# Substitutions in a minibinder against UreE

Charged and polar side chains are already well solvated by water, so a binder that covers them has to offer suitable partners in return. That was the problem at this site on the urease accessory protein UreE from an unclassified Planococcus, where strands and loops presented many acidic groups and several basic ones alongside a tyrosine and a leucine. All structures and binding effects described here were predicted by computation, not measured in a laboratory.

Target sequence: MIIEKVVTNIEEMDKTEIGKRHIEKVYLESAYLVKRIQRVKTDHGNELGIRLKEARDLVAGDVLFMDDKNMIVIDVLSDDLIVISPRSINEMGNIAHQLGNRHLPAQFEGDDMLVQYDYLVEELLQEMGIPFKREDRKVKKAFRHIGHSHE

Starting binder, 68 residues: VSREAPRRALAELMRKHGLDYEKVTPRDLAARYRAARRGSPAETRRDMRIILHMYADLHGLSVPRILQ

Folding the sequences together gives this model.
Amino acid sequence: MIIEKVVTNIEEMDKTEIGKRHIEKVYLESAYLVKRIQRVKTDHGNELGIRLKEARDLVAGDVLFMDDKNMIVIDVLSDDLIVISPRSINEMGNIAHQLGNRHLPAQFEGDDMLVQYDYLVEELLQEMGIPFKREDRKVKKAFRHIGHSHE
Amino acid sequence: VSREAPRRALAELMRKHGLDYEKVTPRDLAARYRAARRGSPAETRRDMRIILHMYADLHGLSVPRILQ
């Protein structure tokens, strides 16, 4: 089976409509959400091809297939993250600038900054006294590196 | 019915990594995941995460709880 588009996202569906259907999951690493062409295996052992026509990333909860009785849904594997909770805009600006200079992709949830675990980042945060924690968390979107077109 | 396919797929993936679905515990999975994170190849790390999430879903657990 070849998937050429995302049908919907599970967060946009009525709970009743979800509950009518058997759920088959595709577990993806967050880094693979940017791959519009890939072969994947479901938690039922079924193999699928993904070949999206639209220029978009996959997102956690994307529905790849849906009929009256079944749906196939992307579930993103947790990442080993540092969740940084700066106490002020100045503190956020400082740490975001320093991590940006190290080419570390980041996401933001509310007042928190999320980066993938790196022991050097952990040491930096400890030295700066910025509140943080390490946790395994599912992200909805990939961490994207800023690509240079010369590459 | 619907739980047999994912349980069989999980058991098969676990066997690839020397784990026995019938004997494994959440503590065993947490230990193997942490060990893989410290030094295993990328494929092994990915497979351990898949195993962890499938096991949690099948048993009504969460990954954070297994990793505590």
């Amino acid at each position: 089976m070849i998937i050429e588009k995302v049908v919907t996202n599970i967060e946009e569906m009525d709970k009743t409509e979800i509950g009518k259907r058997h759920i088959e999951k595709v577990y993806l690493e967050s880094a693979y959400l940017v791959k519009r062409i890939q072969r994947v295996k479901t938690d039922h052992g079924n193999e699928l091809g993904i070949r999206l026509k639209e220029a978009r990333d996959l997102v956690a909860g994307d529905v790849l297939f849906m009929d009256d009785k079944n749906m196939i849904v992307i579930d993103v594997l947790s990442d080993d993250l540092i969740v940084i909770s700066p106490r002020s805009i100045n503190e956020m600006g400082n740490i975001a600038h320093q991590l940006g200079n190290r080419h570390l992709p980041a996401q933001f949830e509310g007042d928190d900054m999320l980066v993938q675990y790196d022991y050097l980042v952990e040491e930096l945060l400890q030295e700066m006294g910025i509140p943080f924690k390490r946790e395994d968390r599912k992200v909805k979107k990939a961490f994207r590196h800023i690509g240079h077109s010369h590459e | 019915v619907s739980r047999e396919a994912p349980r069989r797929a999980l058991a098969e993936l676990m066997r690839k990594h020397g784990l026995d679905y019938e004997k494994v515990t959440p503590r065993d999975l947490a230990a193997r995941y942490r060990a893989a994170r410290r030094g295993s190849p990328a494929e092994t790390r990915r497979d351990m995460r898949i195993i962890l999430h499938m096991y949690a879903d099948l048993h009504g657990l969460s990954v954070p709880r297994i990793l505590q």

In the starting model, binder helix 3 lay against target Lys25, Tyr27, Glu29, Leu77 and Ser78. Helix 1 met the target loop bearing Asp43 and His44, while helices 2 and 4 reached target Asp136. Each mutant carried one binder substitution and was compared with the parent, meaning the best design up to that point.

1. After Val1Pro, predicted binding to the target was essentially unchanged. The valine, in the binder's N-terminal loop, had no steady partner, whereas proline rested against target His22. This added contact brought no clear benefit, and valine was retained.

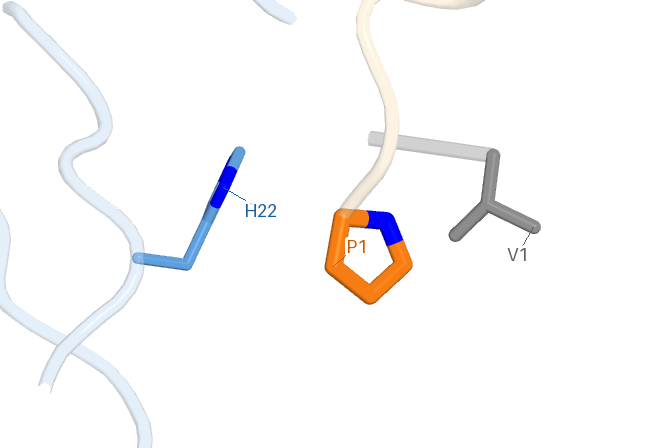
Val1Pro beside target His22, with the old binder laid onto the new pose, the old side chain gray, the new one orange and the target blue. Throughout, dashed lines are the polar contacts of just the one model drawn; the text follows the consensus of the predictions, so the two can differ.

2. For Arg49Lys, the predicted outcome was a gain of affinity. The helix 3 arginine had packed against target Glu29 and Leu77 and formed a salt bridge with Glu29. Lysine preserved all of this and added a hydrogen bond to the backbone of target Ser78. Its compact charged tip may have been better placed to serve both polar partners. This mutant became the parent.

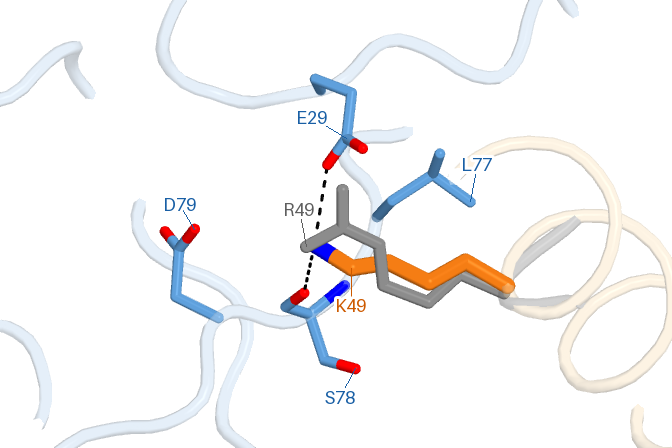
Arg49Lys with target Glu29, Leu77, Ser78 and Asp79.

3. With Ile50Met, the binder was expected to hold the target about as tightly as the parent did. Both side chains reached from helix 3 to target Tyr27 and Leu77, suggesting that a flexible nonpolar chain covered this patch as well as a branched one. Isoleucine stayed.

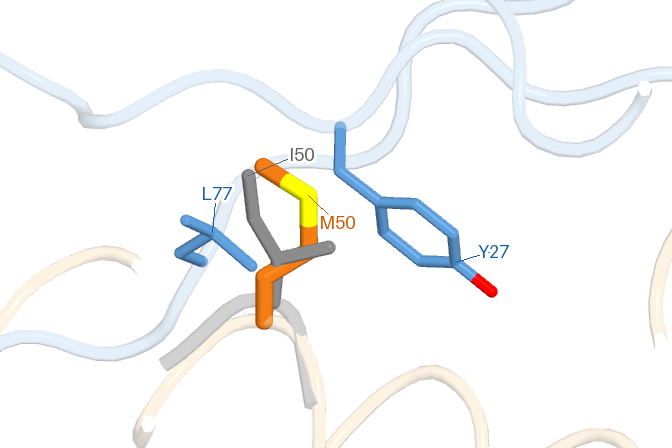
Ile50Met with target Tyr27 and Leu77.

4. Upon Ala9Val, the complex was predicted to form more readily. The helix 1 alanine had only grazed target Asp43, but valine packed against both Asp43 and His44. Its two extra methyl groups probably filled space beside this target loop without adding a polar group that needed a partner. Val9 joined Lys49 in the parent.

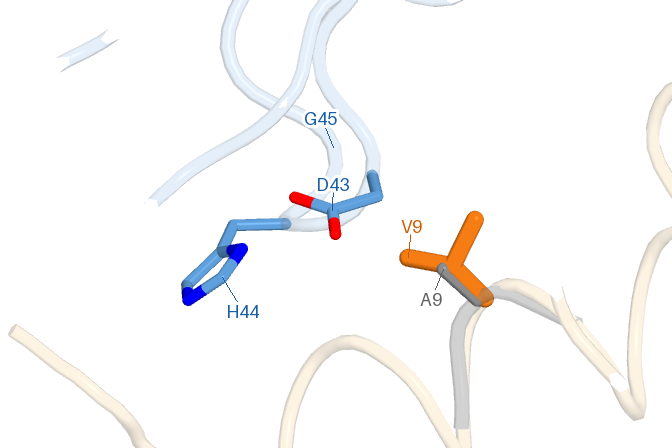
Ala9Val with target Asp43, His44 and Gly45.

5. Ala5Lys was an affinity-neutral substitution in the model. The alanine in helix 1 already touched target His44, and lysine did the same without finding a salt bridge, despite the site's many acidic groups. The substitution was not carried forward.

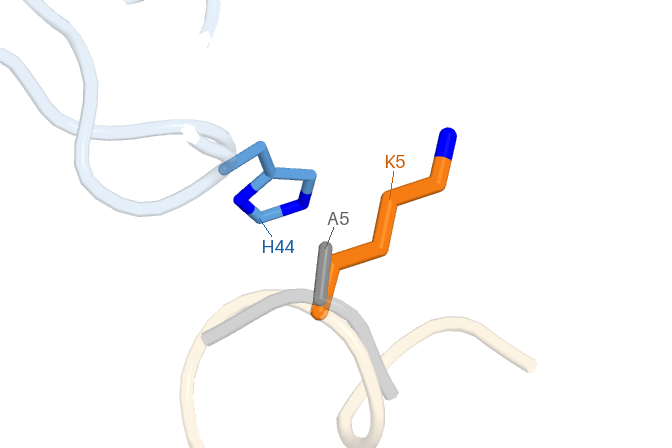
Ala5Lys with target His44.

6. Swapped into the parent, Lys49Val impaired predicted binding. Valine still touched target Leu77 but lost the packing and salt bridge with Glu29 and the hydrogen bond to the Ser78 backbone. Binder Ile50 also came away from target Tyr27. A short hydrocarbon side chain could not replace lysine's polar interactions, which was the likely cost. Lysine was kept.

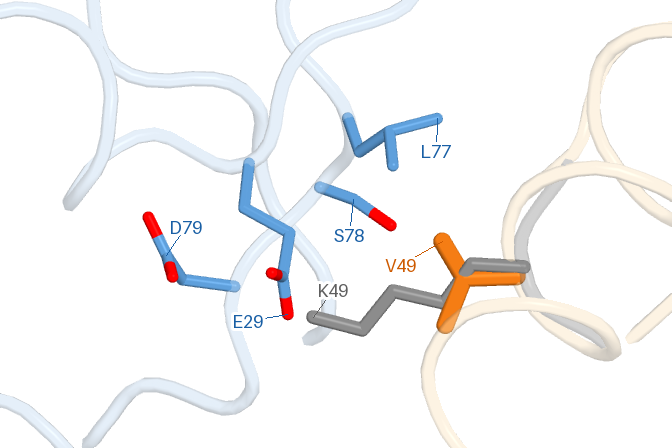
Lys49Val with target Glu29, Leu77, Ser78 and Asp79.

7. Computed binding after Val1Ile remained about the same. Neither residue made a lasting contact from the binder's N-terminus, so the extra carbon apparently had nothing to pack against. The parent was retained.

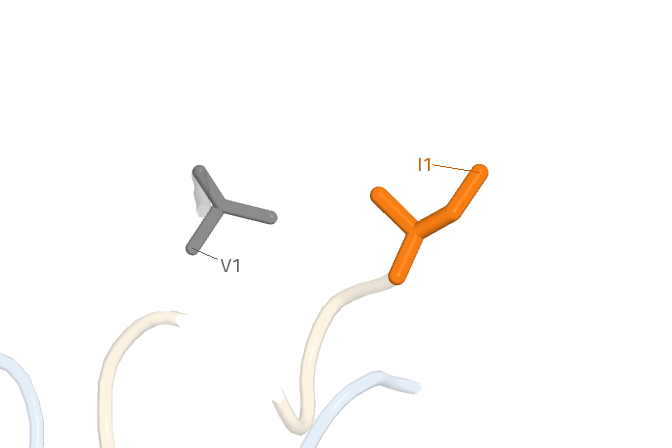
Val1Ile, with the old binder laid onto the new pose and no target residue near enough to draw.

8. For Asp57Ser, the prediction was no appreciable change in affinity. The helix 3 aspartate had formed a salt bridge with target Lys25 and a hydrogen bond with Tyr27, but also sat near the like charge of target Asp75. Serine made only a hydrogen bond to Lys25. Lost attraction and relieved repulsion may have roughly cancelled, and aspartate stayed.

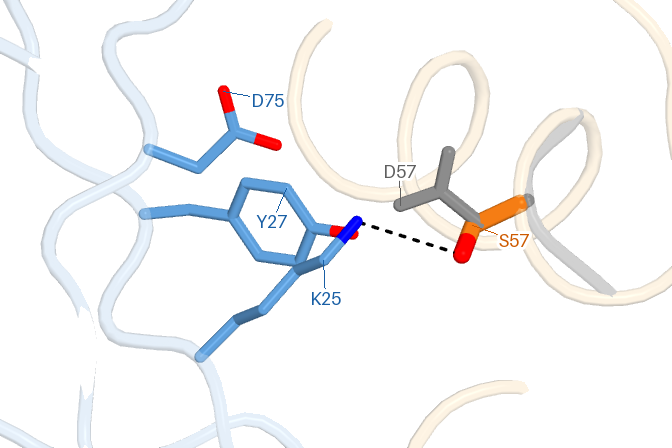
Asp57Ser with target Lys25, Tyr27 and Asp75.

9. After Pro6Ile, the modelled binder held on about as tightly as the parent. In that parent, the helix 1 proline touched target His44, while isoleucine reached Asp43 as well. Wider coverage of this loop was evidently not enough in itself, and proline was kept.

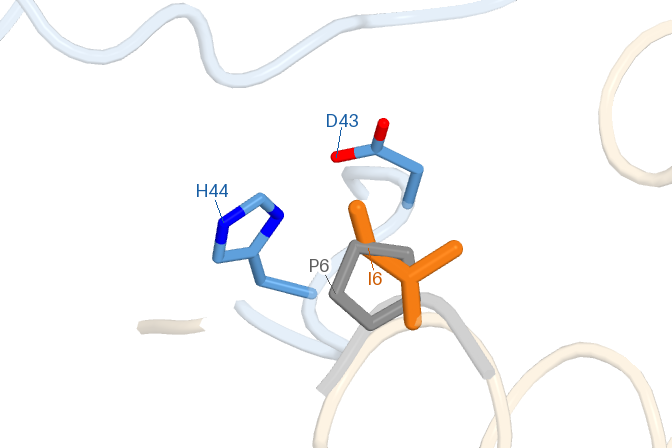
Pro6Ile with target Asp43 and His44.

10. Upon Ile50Tyr, the complex was expected to form about as readily as before. Tyrosine kept the contact with target Leu77 but gave up Tyr27. Elsewhere, binder Pro6 replaced Val9 against target Asp43, and binder Arg46 left target Glu29. The interface seemed to absorb the ring through these adjustments, and the parent was unchanged.

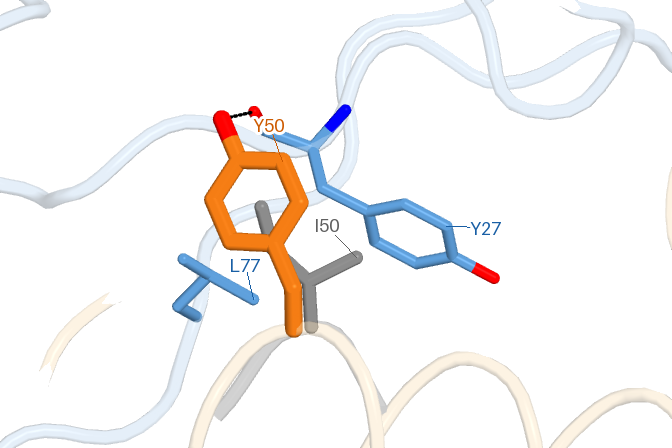
Ile50Tyr with target Tyr27 and Leu77.

11. Arg46Lys was computed to be neutral for affinity. Either basic residue leaned from helix 3 onto target Glu29 without forming a salt bridge. Binder Ile50 lost its contact with target Tyr27, which suggested that the same loss in Lys49Val had not been the main problem there. Arginine remained.

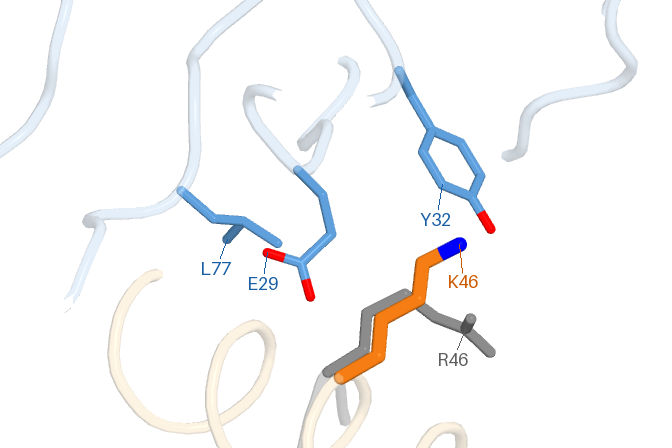
Arg46Lys with target Glu29, Tyr32 and Leu77.

12. Introduced into the parent, Asp57Gln did not noticeably alter predicted binding. Like serine, glutamine made a hydrogen bond to target Lys25, giving up the salt bridge and the bond to target Tyr27 while removing the negative charge near Asp75. Two neutral residues of different lengths thus fitted the same proposed trade-off. Aspartate was again retained.

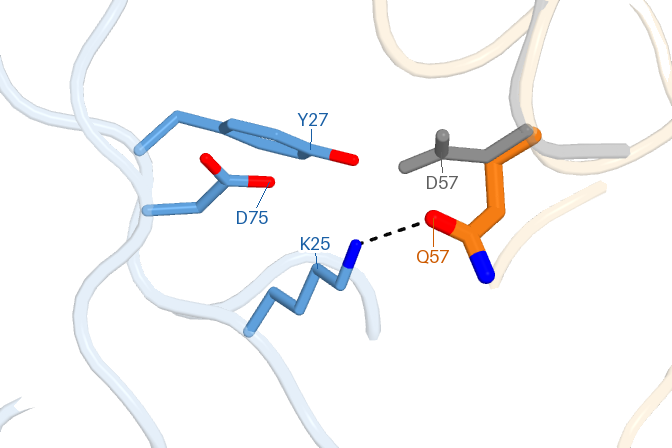
Asp57Gln with target Lys25, Tyr27 and Asp75.

13. Binding after Arg3Gln was predicted to stay much the same. The arginine in the binder's N-terminal loop had only brushed target His22, and glutamine had no persistent contact, so there was apparently little to lose. The substitution was not adopted.

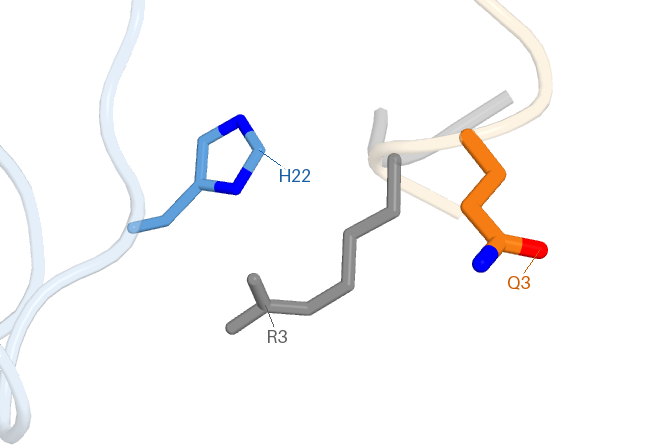
Arg3Gln with target His22.

14. For Val1Thr, the computed outcome was no real change in affinity. Threonine, although more polar, found no steadier partner than valine had. Binder Pro6 gained a contact with target Asp43 without evident benefit, and the parent was kept.

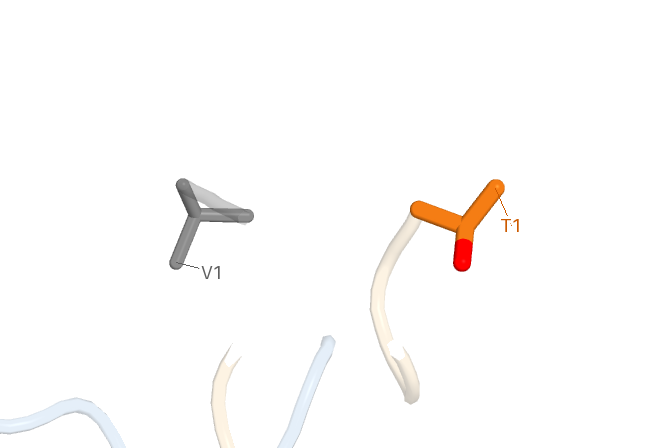
Val1Thr, with the old binder laid onto the new pose and no target residue close enough to show.

15. With His53Met, the binder was predicted to hold the target more loosely than the parent did. The helix 3 histidine had packed against target Tyr27, Leu77 and Ser78 and hydrogen-bonded to the Ser78 backbone. Methionine kept Tyr27 and Leu77 but exchanged Ser78 for target Asp75. Packing also disappeared between binder Lys49 and target Glu29, and between binder Leu67 and target Asp136, although binder Asp57 was no longer close to Asp75. The combined losses, or a nonpolar chain lying against a carboxylate, may have been responsible. Histidine stayed.

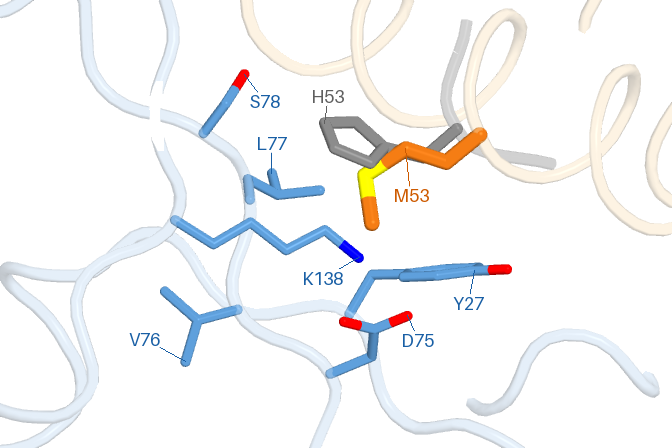
His53Met with target Tyr27, Asp75, Leu77 and Ser78.

16. Upon Lys49Tyr, the complex was predicted to form far less readily. Tyrosine packed against target Tyr27 and Leu77 and hydrogen-bonded to target Lys138, but abandoned Glu29 and the Ser78 backbone. Binder His53 also lost its bond to that backbone, while binder Ile50 and Tyr33 lost their packing against target Leu77 and Asp136, respectively. The ring seemed to unsettle the wider interface as well as removing the charge, which could explain a larger penalty than with valine. Lysine was retained.

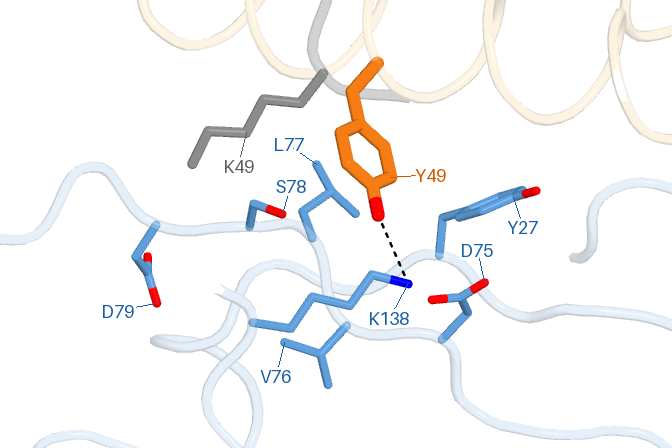
Lys49Tyr with target Tyr27, Leu77, Ser78 and Lys138.

17. His53Leu was an affinity-neutral substitution in the prediction. Leucine touched only target Tyr27, giving up Leu77 and Ser78. Binder Tyr33, Arg37 and Lys49 also lost packing against target Asp136, Asp80 and Glu29, respectively. Since leucine lacked the Ser78 hydrogen bond too, that loss alone could not account for the methionine result, and the contacts did not explain why leucine was tolerated. The parent kept histidine.

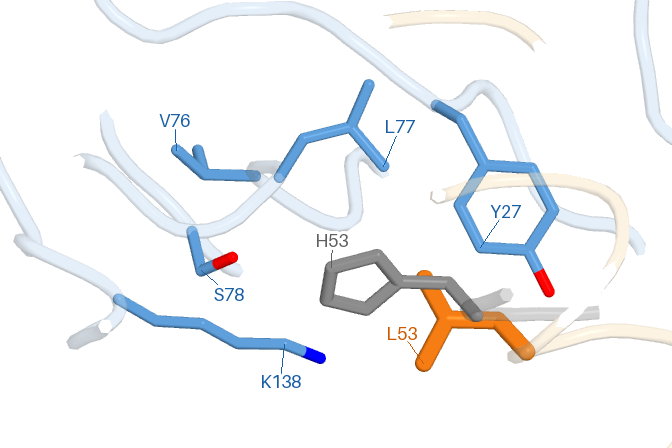
His53Leu with target Tyr27, Leu77 and Ser78.

The best design overall combined Arg49Lys and Ala9Val. Its predicted binding was far better than that of the starting binder, and its interface was modelled with confidence.

Final binder: VSREAPRRVLAELMRKHGLDYEKVTPRDLAARYRAARRGSPAETRRDMKIILHMYADLHGLSVPRILQ

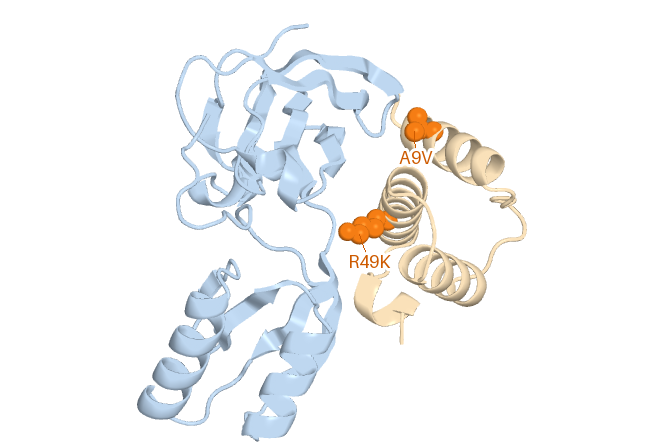
The whole final complex, with the target pale blue, the binder pale orange and the Ala9Val and Arg49Lys side chains as orange spheres.

The modelled interface centred on helix 3, where binder Met54 lay against target Tyr27 and Asp43. On one flank, binder Arg37 formed salt bridges with target Asp80 and Asp136, despite the nearby positive charge of target Arg134, and binder Tyr33 and Leu67 also met Asp136. These four binder residues were never varied, so their requirements remained untested.

The predictions favored lysine at binder position 49, linking target Glu29 and the Ser78 backbone, and valine's modest nonpolar bulk at position 9, against target Asp43 and His44. Binder position 50 accepted isoleucine, methionine or tyrosine over target Leu77, position 53 accepted histidine or leucine against target Tyr27, and position 57 accepted an acidic or neutral polar partner for target Lys25. The substitutions tried at binder positions 1, 3, 5, 6 and 46 made little difference. The choices to avoid, according to the predictions, were methionine at position 53 and valine or, above all, tyrosine at position 49.